Designing a minibinder against a bacterial histidine kinase

The target is a histidine kinase from Pseudomonadota, and the sequence used here may be just one domain of it. Its site is a stretch of helical surface bordered by loops.

Target sequence: MCSINLDALLRSLVSDYQDAGHSIAVTGQLGRPIRSAPLALKRILSNLLDNALKFGTQVEIGLQGLAADQISITVMDRGPGIPVAELNAVLQPYYRVENSRNRDTGGSGLGLAIAQQLSLTLGGSLHLSNRDGGGLLAELRLPNRDA

Starting design, a minibinder of 94 residues: QSLVEEFREAAREVYDEEDEGEDEEEVIDFFVIIFRALFQLLFGADPEAPDVRLSPEQFRALMRLFEREFRSMDRRFYRNFRRIMRLLRRRLLR

Computed backbone of the complex, before any changes:
């Protein structure tokens, strides 16, 4: 755990995706340093962004402080979303194994499950929901620990 | 001592040999976070619990999952995870 500038971390991560040819909008800000694990955060956010870019369009990442010393990072897309009955199941490793027929993208398909487990290990949470008008919203909540 | 503590000690030993300087604690913390997350993902058990053990089959499953999901990390990071895991296995076998 170290003191990090989360605003800068997010923009640097997005810049890497933009250099690779992806379009990602960045919104919001935190405006102060926090104590966290920057390598684990980057991995969580990369897994969420990869999912959004793979299945959706108009990908956005947002950052804001919440009341009660919480931080919210949201990754949103405009794609098919996930059927309501499956929203919690996609975070489980066994669901991704059954969904391995996604052959053109390669890999094991455990990105969301790993993001969930890393989030829990950091003392945070990951929640998925469908957006009004189509698409998926993934919200990472983290404790807002003083820098 | 827990699997997590054994893992952390193995990681510290690897990074003492590397002479990496002050950044090593951040990287060690990341490895510990990864180990905890992957262990819970695969086995549904808390590796900080005192009686949780690592079987040879579980060791191989963790190695395969890490290699699959983290293959894009830089070569030194990948090598050091493998070294940490091998050292962990030796420590647990005595």
């Amino acid at each position: 755990m170290c003191s990090i500038n989360l605003d800068a971390l997010l923009r640097s991560l997005v810049s890497d995706y933009q250099d690779a040819g992806h379009s990602i909008a960045v919104t919001g800000q935190l405006g102060r340093p926090i104590r966290s694990a920057p390598l684990a955060l980057k991995r969580i956010l990369s897994n969420l962004l990869d999912n959004a870019l793979k299945f959706g369009t108009q990908v956005e990442i947002g950052l804001q402080g919440l009341a009660a010393d919480q931080i919210s990072i949201t990754v949103m897309d405009r794609g098919p979303g996930i059927p309501v009955a499956e929203l919690n199941a996609v975070l489980q490793p066994y669901y991704r194994v059954e969904n391995s027929r996604n052959r053109d993208t390669g890999g094991s398909g455990l990105g969301l499950a790993i993001a969930q487990q890393l989030s829990l290990t950091l003392g945070g949470s990951l929640h998925l929901s469908n957006r009004d008008g189509g698409g998926l919203l993934a919200e990472l909540r983290l404790p807002n620990r003083d820098a | 001592q827990s699997l997590v503590e054994e893992f952390r000690e193995a990681a510290r030993e690897v990074y003492d040999e590397e002479d990496e300087g002050e950044d090593e604690e951040e990287v060690i913390d990341f490895f510990v976070i990864i180990f905890r997350a992957l262990f819970q993902l695969l086995f549904g058990a808390d590796p900080e619990a005192p009686d949780v053990r690592l079987s040879p089959e579980q060791f191989r499953a963790l190695m395969r999952l890490f290699e699959r999901e983290f293959r894009s990390m830089d070569r030194r990071f990948y090598r050091n995870f493998r070294r940490i895991m091998r050292l962990l296995r030796r420590r647990l076998l005595r």

The binder's second helix lies across the target's Pro38, Leu39 and Ala40 and a helix running from Ala113 to Leu122, while its third helix reaches the target's Arg43. All structures and binding effects described here are computed, and none has been measured. Every edit is to the binder, and each mutant is made from, and compared with, the best design so far.

What does p.Leu41Arg do? Leu41, on the second helix, rests against the target's Pro93, Ala113 and Gln117. The edit is expected to reduce affinity sharply, and the starting design stays. The mutant cannot be placed on the target with confidence. A likely reason is that this largely nonpolar spot suits leucine and offers little to compensate a buried charge.

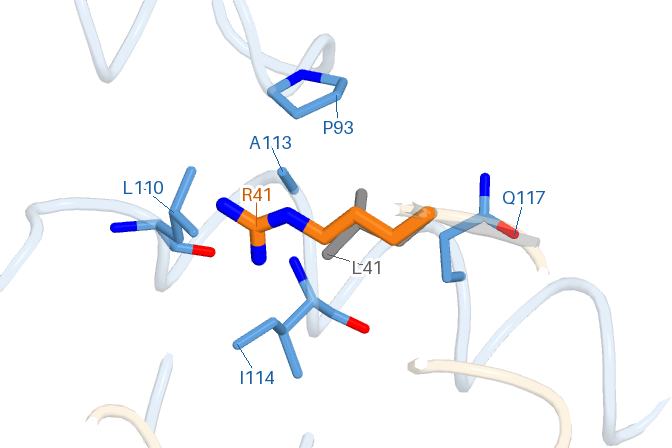
The edit p.Leu41Arg, laid onto the earlier pose near the target's Pro93, Ala113 and Gln117, with the old side chain gray, the new one orange and target residues blue. Throughout, dashed lines are the polar contacts of just the one model drawn; the text follows the consensus of the predictions, so the two can differ.

How about p.Asp29Val, p.Ile33Asn and p.Phe70Asp together? Asp29 hydrogen-bonds to the backbone of the target's Met1, Ile33 sits against its Ala40, Thr121 and Leu122, and Phe70 leans on its Arg43. This mutant comes out far behind in the prediction and is dropped. No reliable binding arrangement emerges. Giving up a hydrogen bond and making hydrophobic positions polar could each be costly, but their shares cannot be separated.

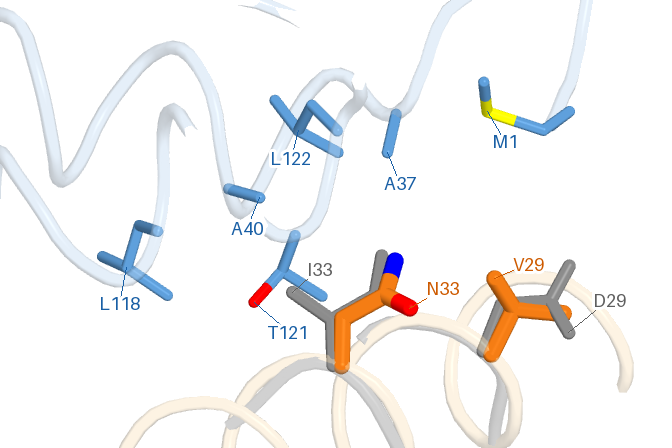
The edits p.Ile33Asn and p.Asp29Val, laid onto the earlier pose near the target's Met1, Ala40, Thr121 and Leu122.

What follows from p.Gln40Arg? The binder's Gln40 lies against the target's Gln117. The edit is expected to enhance affinity and is carried forward. Arg40 makes a hydrogen bond to Gln117, probably because its longer side chain brings good donors within reach of the amide.

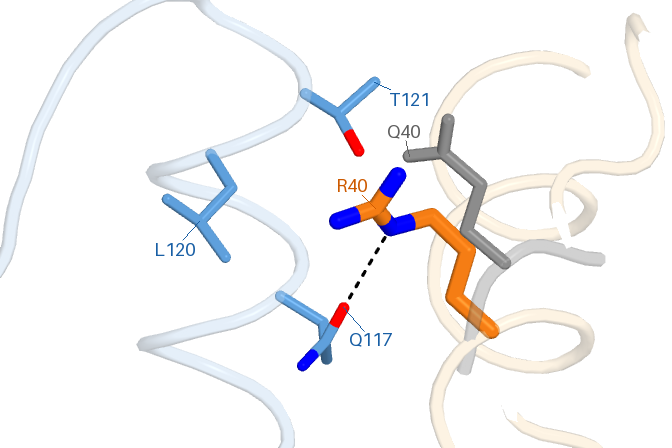
The edit p.Gln40Arg beside the target's Gln117, Leu120 and Thr121.

What happens with p.Phe30Leu, p.Ala37Val and p.Leu38Ile? Along the second helix, Phe30 covers the target's Leu39, Ala40 and Arg43, Ala37 meets its Gln117 and Leu118, and Leu38 meets its Ile114. The combination is expected to hurt badly and is discarded.

The binder shifts on the target. Leu30 no longer reaches Arg43, Val37 trades Leu118 for Ile114, and Ile38 has no lasting contact. New contacts form at the target's Leu39 and Leu118, but the binder's Asp29 and Arg36 lose theirs. All the new side chains are still hydrophobic, which suggests that shape matters here too.

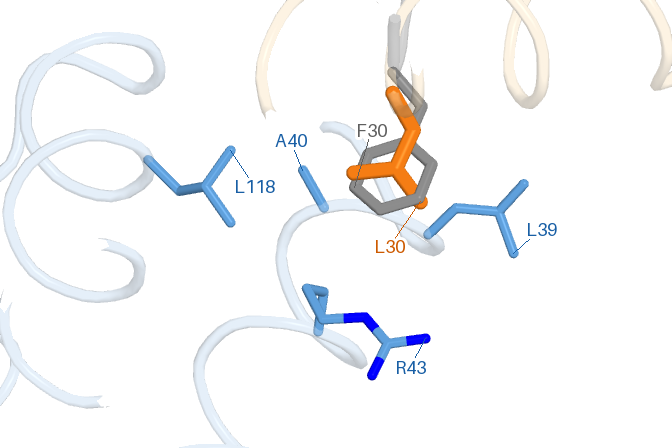
The edit p.Phe30Leu among the target's Leu39, Ala40, Arg43 and Leu118.

Where do p.Val27Tyr, p.Phe30Ala and p.Glu69Asn lead? Val27 grazes the target's Leu39, next to the patch under Phe30. Glu69, on the third helix, hydrogen-bonds to the target's Ser108 and, through its own backbone, to Arg43, and also touches Leu110 and Ile114. Predicted affinity falls steeply, so the mutant is set aside. It has no dependable position on the target. Losing the aromatic ring is a plausible cause, though the other edits may matter as much.

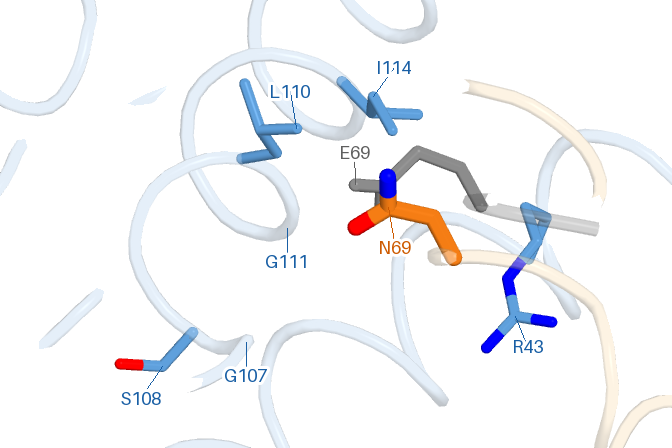
The edit p.Glu69Asn near the target's Arg43, Ser108, Leu110 and Ile114.

What about p.Ile34Glu? Ile34, on the second helix, only brushes the target's Leu118. The mutant comes out ahead in the prediction and becomes the best design so far. Glu34 lies along the target's Arg43 and forms a salt bridge with it. The binder's Glu69 also swaps its backbone hydrogen bond to Arg43 for a salt bridge, while Phe70 loses touch. The likely gain is that a little-used hydrophobic side chain gives way to a partner for the target's positive charge.

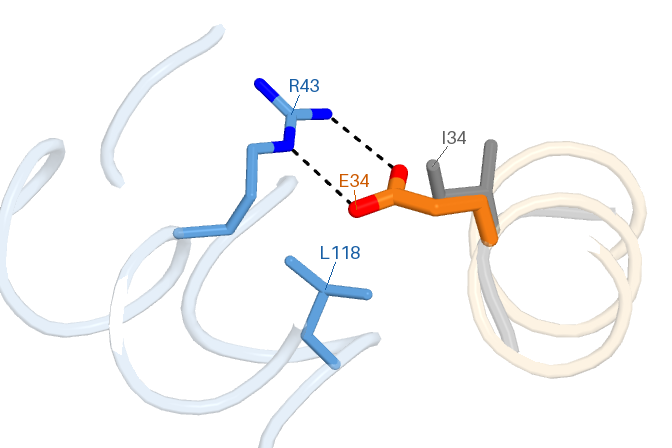
The edit p.Ile34Glu with the target's Arg43 and Leu118.

How does the design respond to p.Val27Glu, p.Phe31Met and p.Phe77Gln? Val27 is at the fringe of the target's Leu39, Phe77 on the fourth helix presses against that leucine, and Phe31 has no regular target contact. A large loss of affinity is expected, and the edits are not kept. Glu27 and Gln77 only skim Leu39, and Met31 stays off the target. Elsewhere, the binder's Leu38 leaves Ile114 and Glu69 loses its salt bridge. Polar groups may be poor company for Leu39, or the binder's own core may be disturbed.

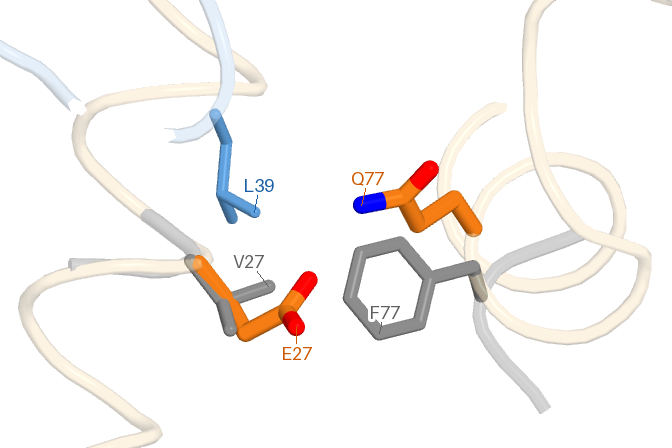
The edits p.Phe77Gln and p.Val27Glu around the target's Leu39.

What is the effect of p.Glu26Asp, p.Val27Leu and p.Leu38Tyr? Glu26 rests on the target's Pro38, Val27 just reaches its Leu39, and Leu38 sits on its Ile114. The prediction puts this mutant far behind, and it is dropped. Asp26 leaves Pro38 and merely brushes the target's Cys2 and Leu39, while Leu27 remains marginal. Tyr38 keeps Ile114 and adds a hydrogen bond to Arg43, and the binder's Leu42 gains contact with the target's Tyr94. These contacts do not readily explain so large a setback.

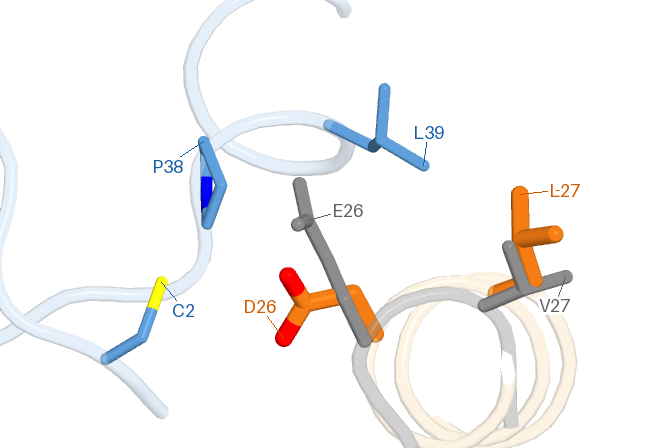
The edits p.Glu26Asp and p.Val27Leu near the target's Cys2, Pro38 and Leu39.

What does p.Met73Val change? Met73, on the third helix, makes glancing contact with the target's Arg43. Affinity is expected to stay about the same, and the edit is not adopted. Val73 falls short of the target, while the binder's Phe70 returns to Arg43. One small contact may simply offset the other.

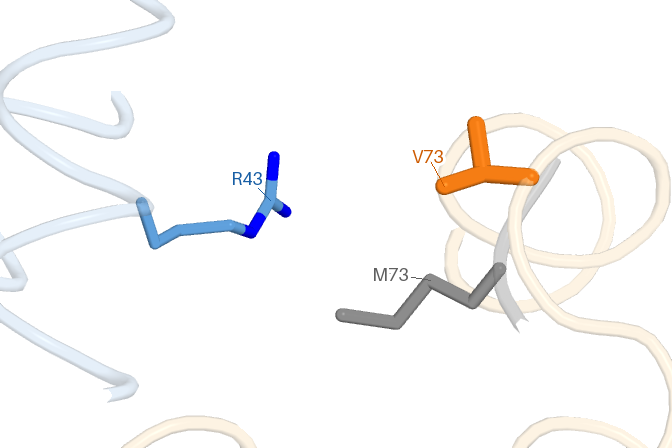
The edit p.Met73Val beside the target's Arg43.

And p.Ala10Val? Ala10 belongs to the first helix and has no consistent contact with the target. The mutant comes out level in the prediction, so the best design so far stands. Val10 is also clear of the target, which probably explains the indifference.

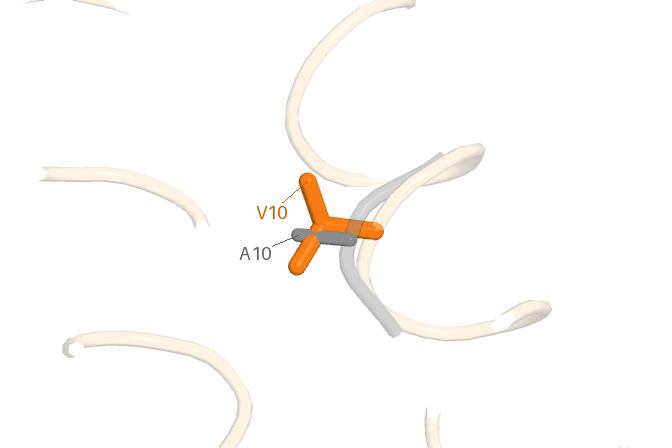
The edit p.Ala10Val, with no target residue near enough to be drawn.

What if p.Phe31Met, p.Ser72Arg and p.Met73Val come together? Neither Phe31 nor the third helix's Ser72 regularly touches the target, and Met73 grazes its Arg43. The set is expected to help, and all three edits are carried forward. None of the new side chains holds a steady target contact, but the binder's Glu26 gains Leu39 and Phe70 regains Arg43. The benefit may be indirect, through the way the helices settle. Val73 alone is neutral in the prediction, and no single edit can be credited.

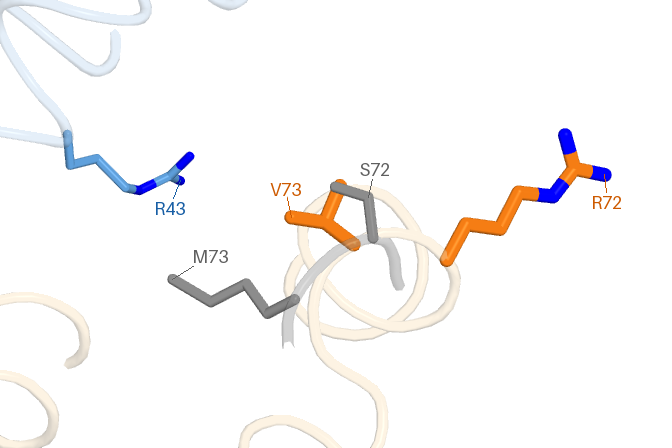
The edits p.Met73Val and p.Ser72Arg near the target's Arg43.

How does p.Arg36Gln fare? Arg36, on the second helix, lies against the target's Thr121. The edit is expected to reduce affinity and is left out. Gln36 still touches Thr121, so the contacts do not account for the loss. Arginine's length or charge may contribute.

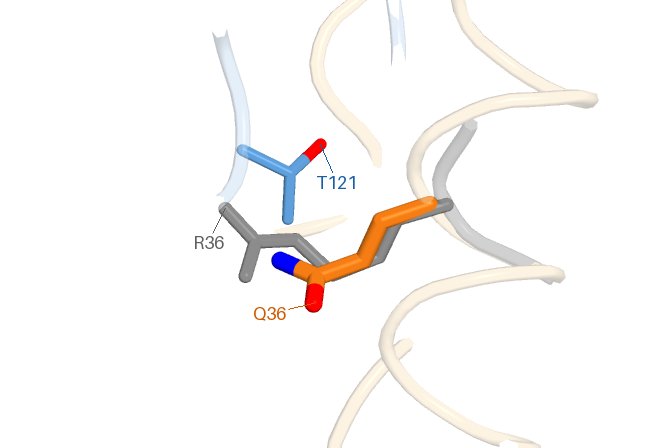
The edit p.Arg36Gln next to the target's Thr121.

What comes of p.Leu42Arg? In the best design so far, Leu42 of the second helix sits against the target's Tyr94 and shares a backbone hydrogen bond with Tyr95. This edit is expected to hurt greatly and is rejected. Arg42 keeps neither contact, although the binder's Leu41 picks up Ile114. Leucine against the aromatic ring probably holds the backbone in position to bond, something a charged side chain does poorly.

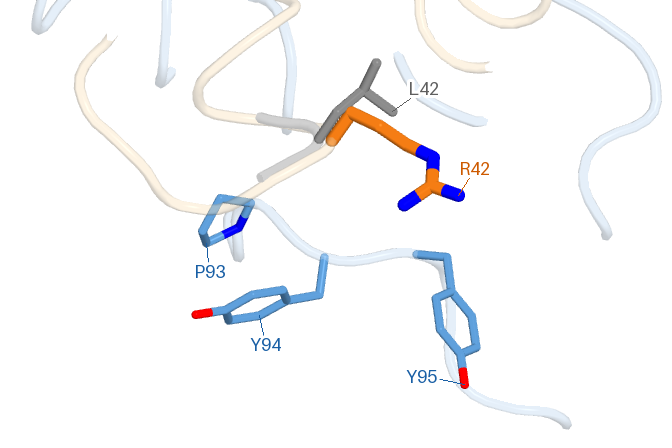
The edit p.Leu42Arg near the target's Pro93, Tyr94 and Tyr95.

What would p.Leu38Asn do? Leu38 makes a hydrophobic contact with the target's Ile114. The mutant comes out behind in the prediction and is not kept. Asn38 scarcely reaches Ile114, and the binder's Glu69 loses that residue as Leu41 gains it. A short, polar amide is probably poor cover for isoleucine. Since isoleucine and tyrosine at binder position 38 also appear in unfavored mutants, albeit alongside other edits, leucine's shape may count as well.

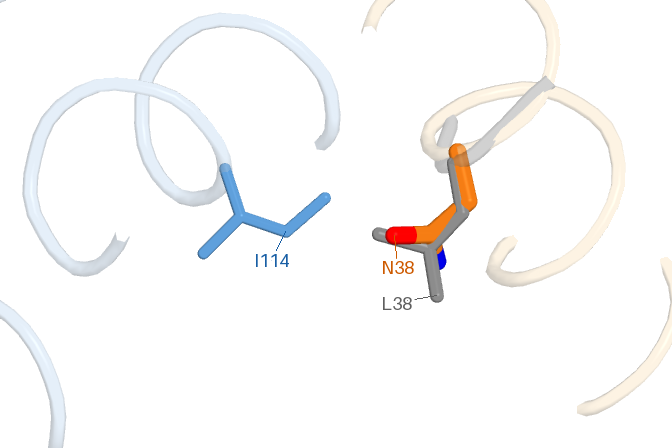
The edit p.Leu38Asn beside the target's Ile114.

How do p.Asp29Ala, p.Arg68Leu and p.Glu69Gln work out? Asp29 bonds to the backbone of the target's Met1, Arg68 skims its Tyr94 and Leu110, and Glu69 pairs with its Arg43 while touching Ile114. Expected affinity drops a long way, and the edits are discarded. Ala29 and Leu68 have no lasting target contacts, and Gln69 retains only Ile114, though the binder's Glu34 gains Leu118. Losing both the hydrogen bond and a salt bridge is a likely cause, with the share of each unknown.

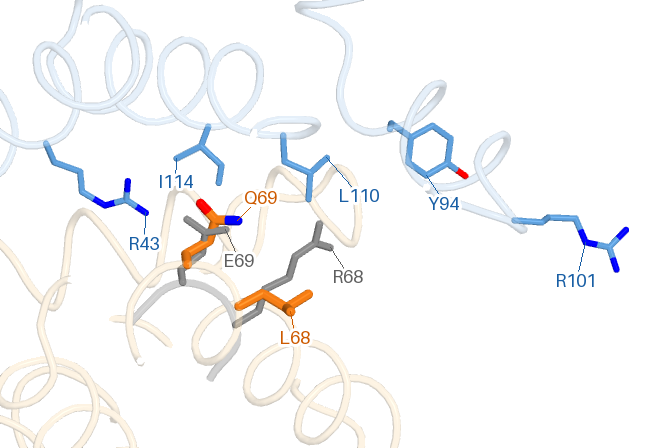
The edits p.Glu69Gln and p.Arg68Leu near the target's Arg43, Tyr94, Leu110 and Ile114.

What should we expect of p.Leu41Ala? Leu41 now nestles among the target's Pro93, Tyr94, Ala113 and Gln117, with backbone hydrogen bonds to Tyr94 and Tyr95. The mutant is predicted to bind much more weakly and is dropped.

Ala41 keeps the bond to Tyr94 and touches Ala113 and Ile114, but the binder moves. Its third helix finds new contacts, including a salt bridge from Arg72 to the target's Asp50, while Glu26 and Asp29 lose their hold. Taken with the arginine mutant, this suggests that the spot needs both bulk and hydrophobicity.

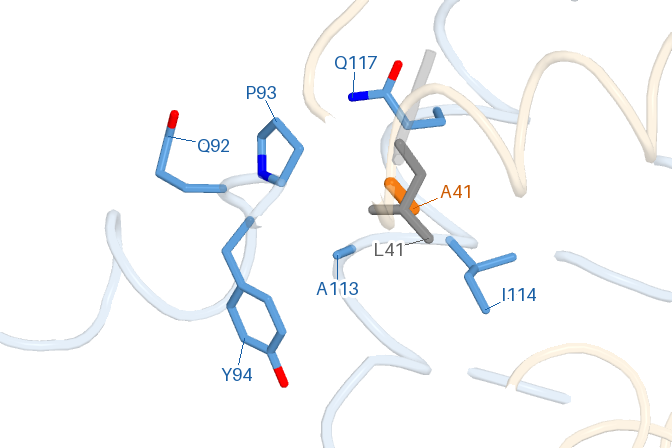
The edit p.Leu41Ala among the target's Pro93, Tyr94, Ala113, Ile114 and Gln117.

What results from p.Glu26Ser, p.Ile33Ser and p.Leu42Glu? Glu26 lies over the target's Pro38 and Leu39, Ile33 over its Ala40 and Thr121, and Leu42 against its Tyr94 while bonding to the Tyr95 backbone. Together they are expected to reduce affinity severely, and none is retained. The prediction finds no convincing placement for the binder. Packing is probably lost all along the second helix, in keeping with earlier polar replacements at positions 33 and 42.

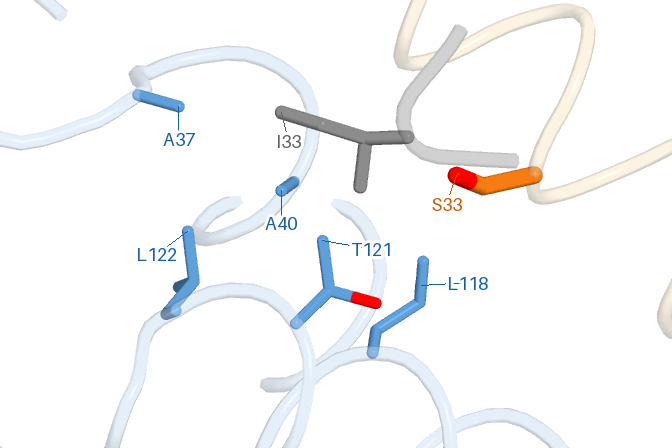
The edit p.Ile33Ser near the target's Ala40, Leu118, Thr121 and Leu122.

What happens when p.Glu34Ile, p.Arg40Gln and p.Val73Met restore the starting residues at these positions? Glu34 is paired with the target's Arg43, Arg40 now lies along its Gln117 and hydrogen-bonds to Thr121, and Val73 is off the target. This mutant lands far behind in the prediction, so the best design so far remains.

Ile34 and Met73 only brush Leu118 and Arg43, respectively. Gln40 bonds to Gln117 but not Thr121, the binder's Leu41 loses Gln117, and Glu69 recovers its backbone bond to Arg43. The result fits the predicted gains that Glu34 and Arg40 each bring as single edits.

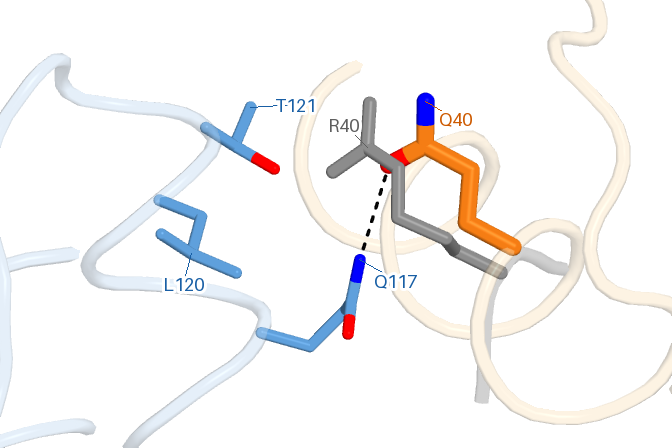
The edit p.Arg40Gln beside the target's Gln117, Leu120 and Thr121.

The best design overall carries p.Phe31Met, p.Ile34Glu, p.Gln40Arg, p.Ser72Arg and p.Met73Val. It comes out far ahead of the start in the prediction, and its interface is modelled with confidence.

Final design: QSLVEEFREAAREVYDEEDEGEDEEEVIDFMVIEFRALFRLLFGADPEAPDVRLSPEQFRALMRLFEREFRRVDRRFYRNFRRIMRLLRRRLLR

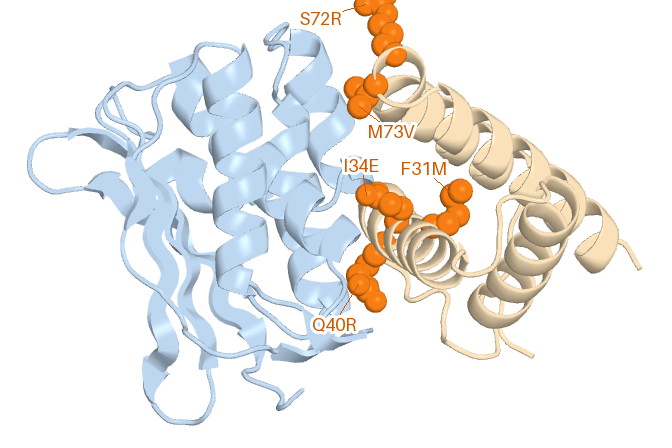
The whole final complex, with the target pale blue, the binder pale orange and the side chains that differ from the start as orange spheres.

So what does this target want from a binder? The predictions favor a helix with well-fitted hydrophobic side chains: Leu41 among the target's Pro93, Tyr94, Ala113 and Gln117, Leu42 against its Tyr94, and Leu38 on its Ile114. With evidence only from combined edits, they also favor keeping Phe30 over the target's Leu39 and Ala40, Ile33 by its Ala40 and Thr121, and a small Ala37 against its Gln117 and Leu118.

Around that core, the predictions favor Glu34 facing the target's Arg43, and arginines at binder positions 36 and 40 near its Thr121 and Gln117. Less directly, they support Glu69 as a further partner for Arg43, Glu26 over the target's Pro38, and Asp29 at its Met1 backbone. What they disfavor is charge at binder positions 41 and 42, a short polar side chain at 38, and shrinking Leu41.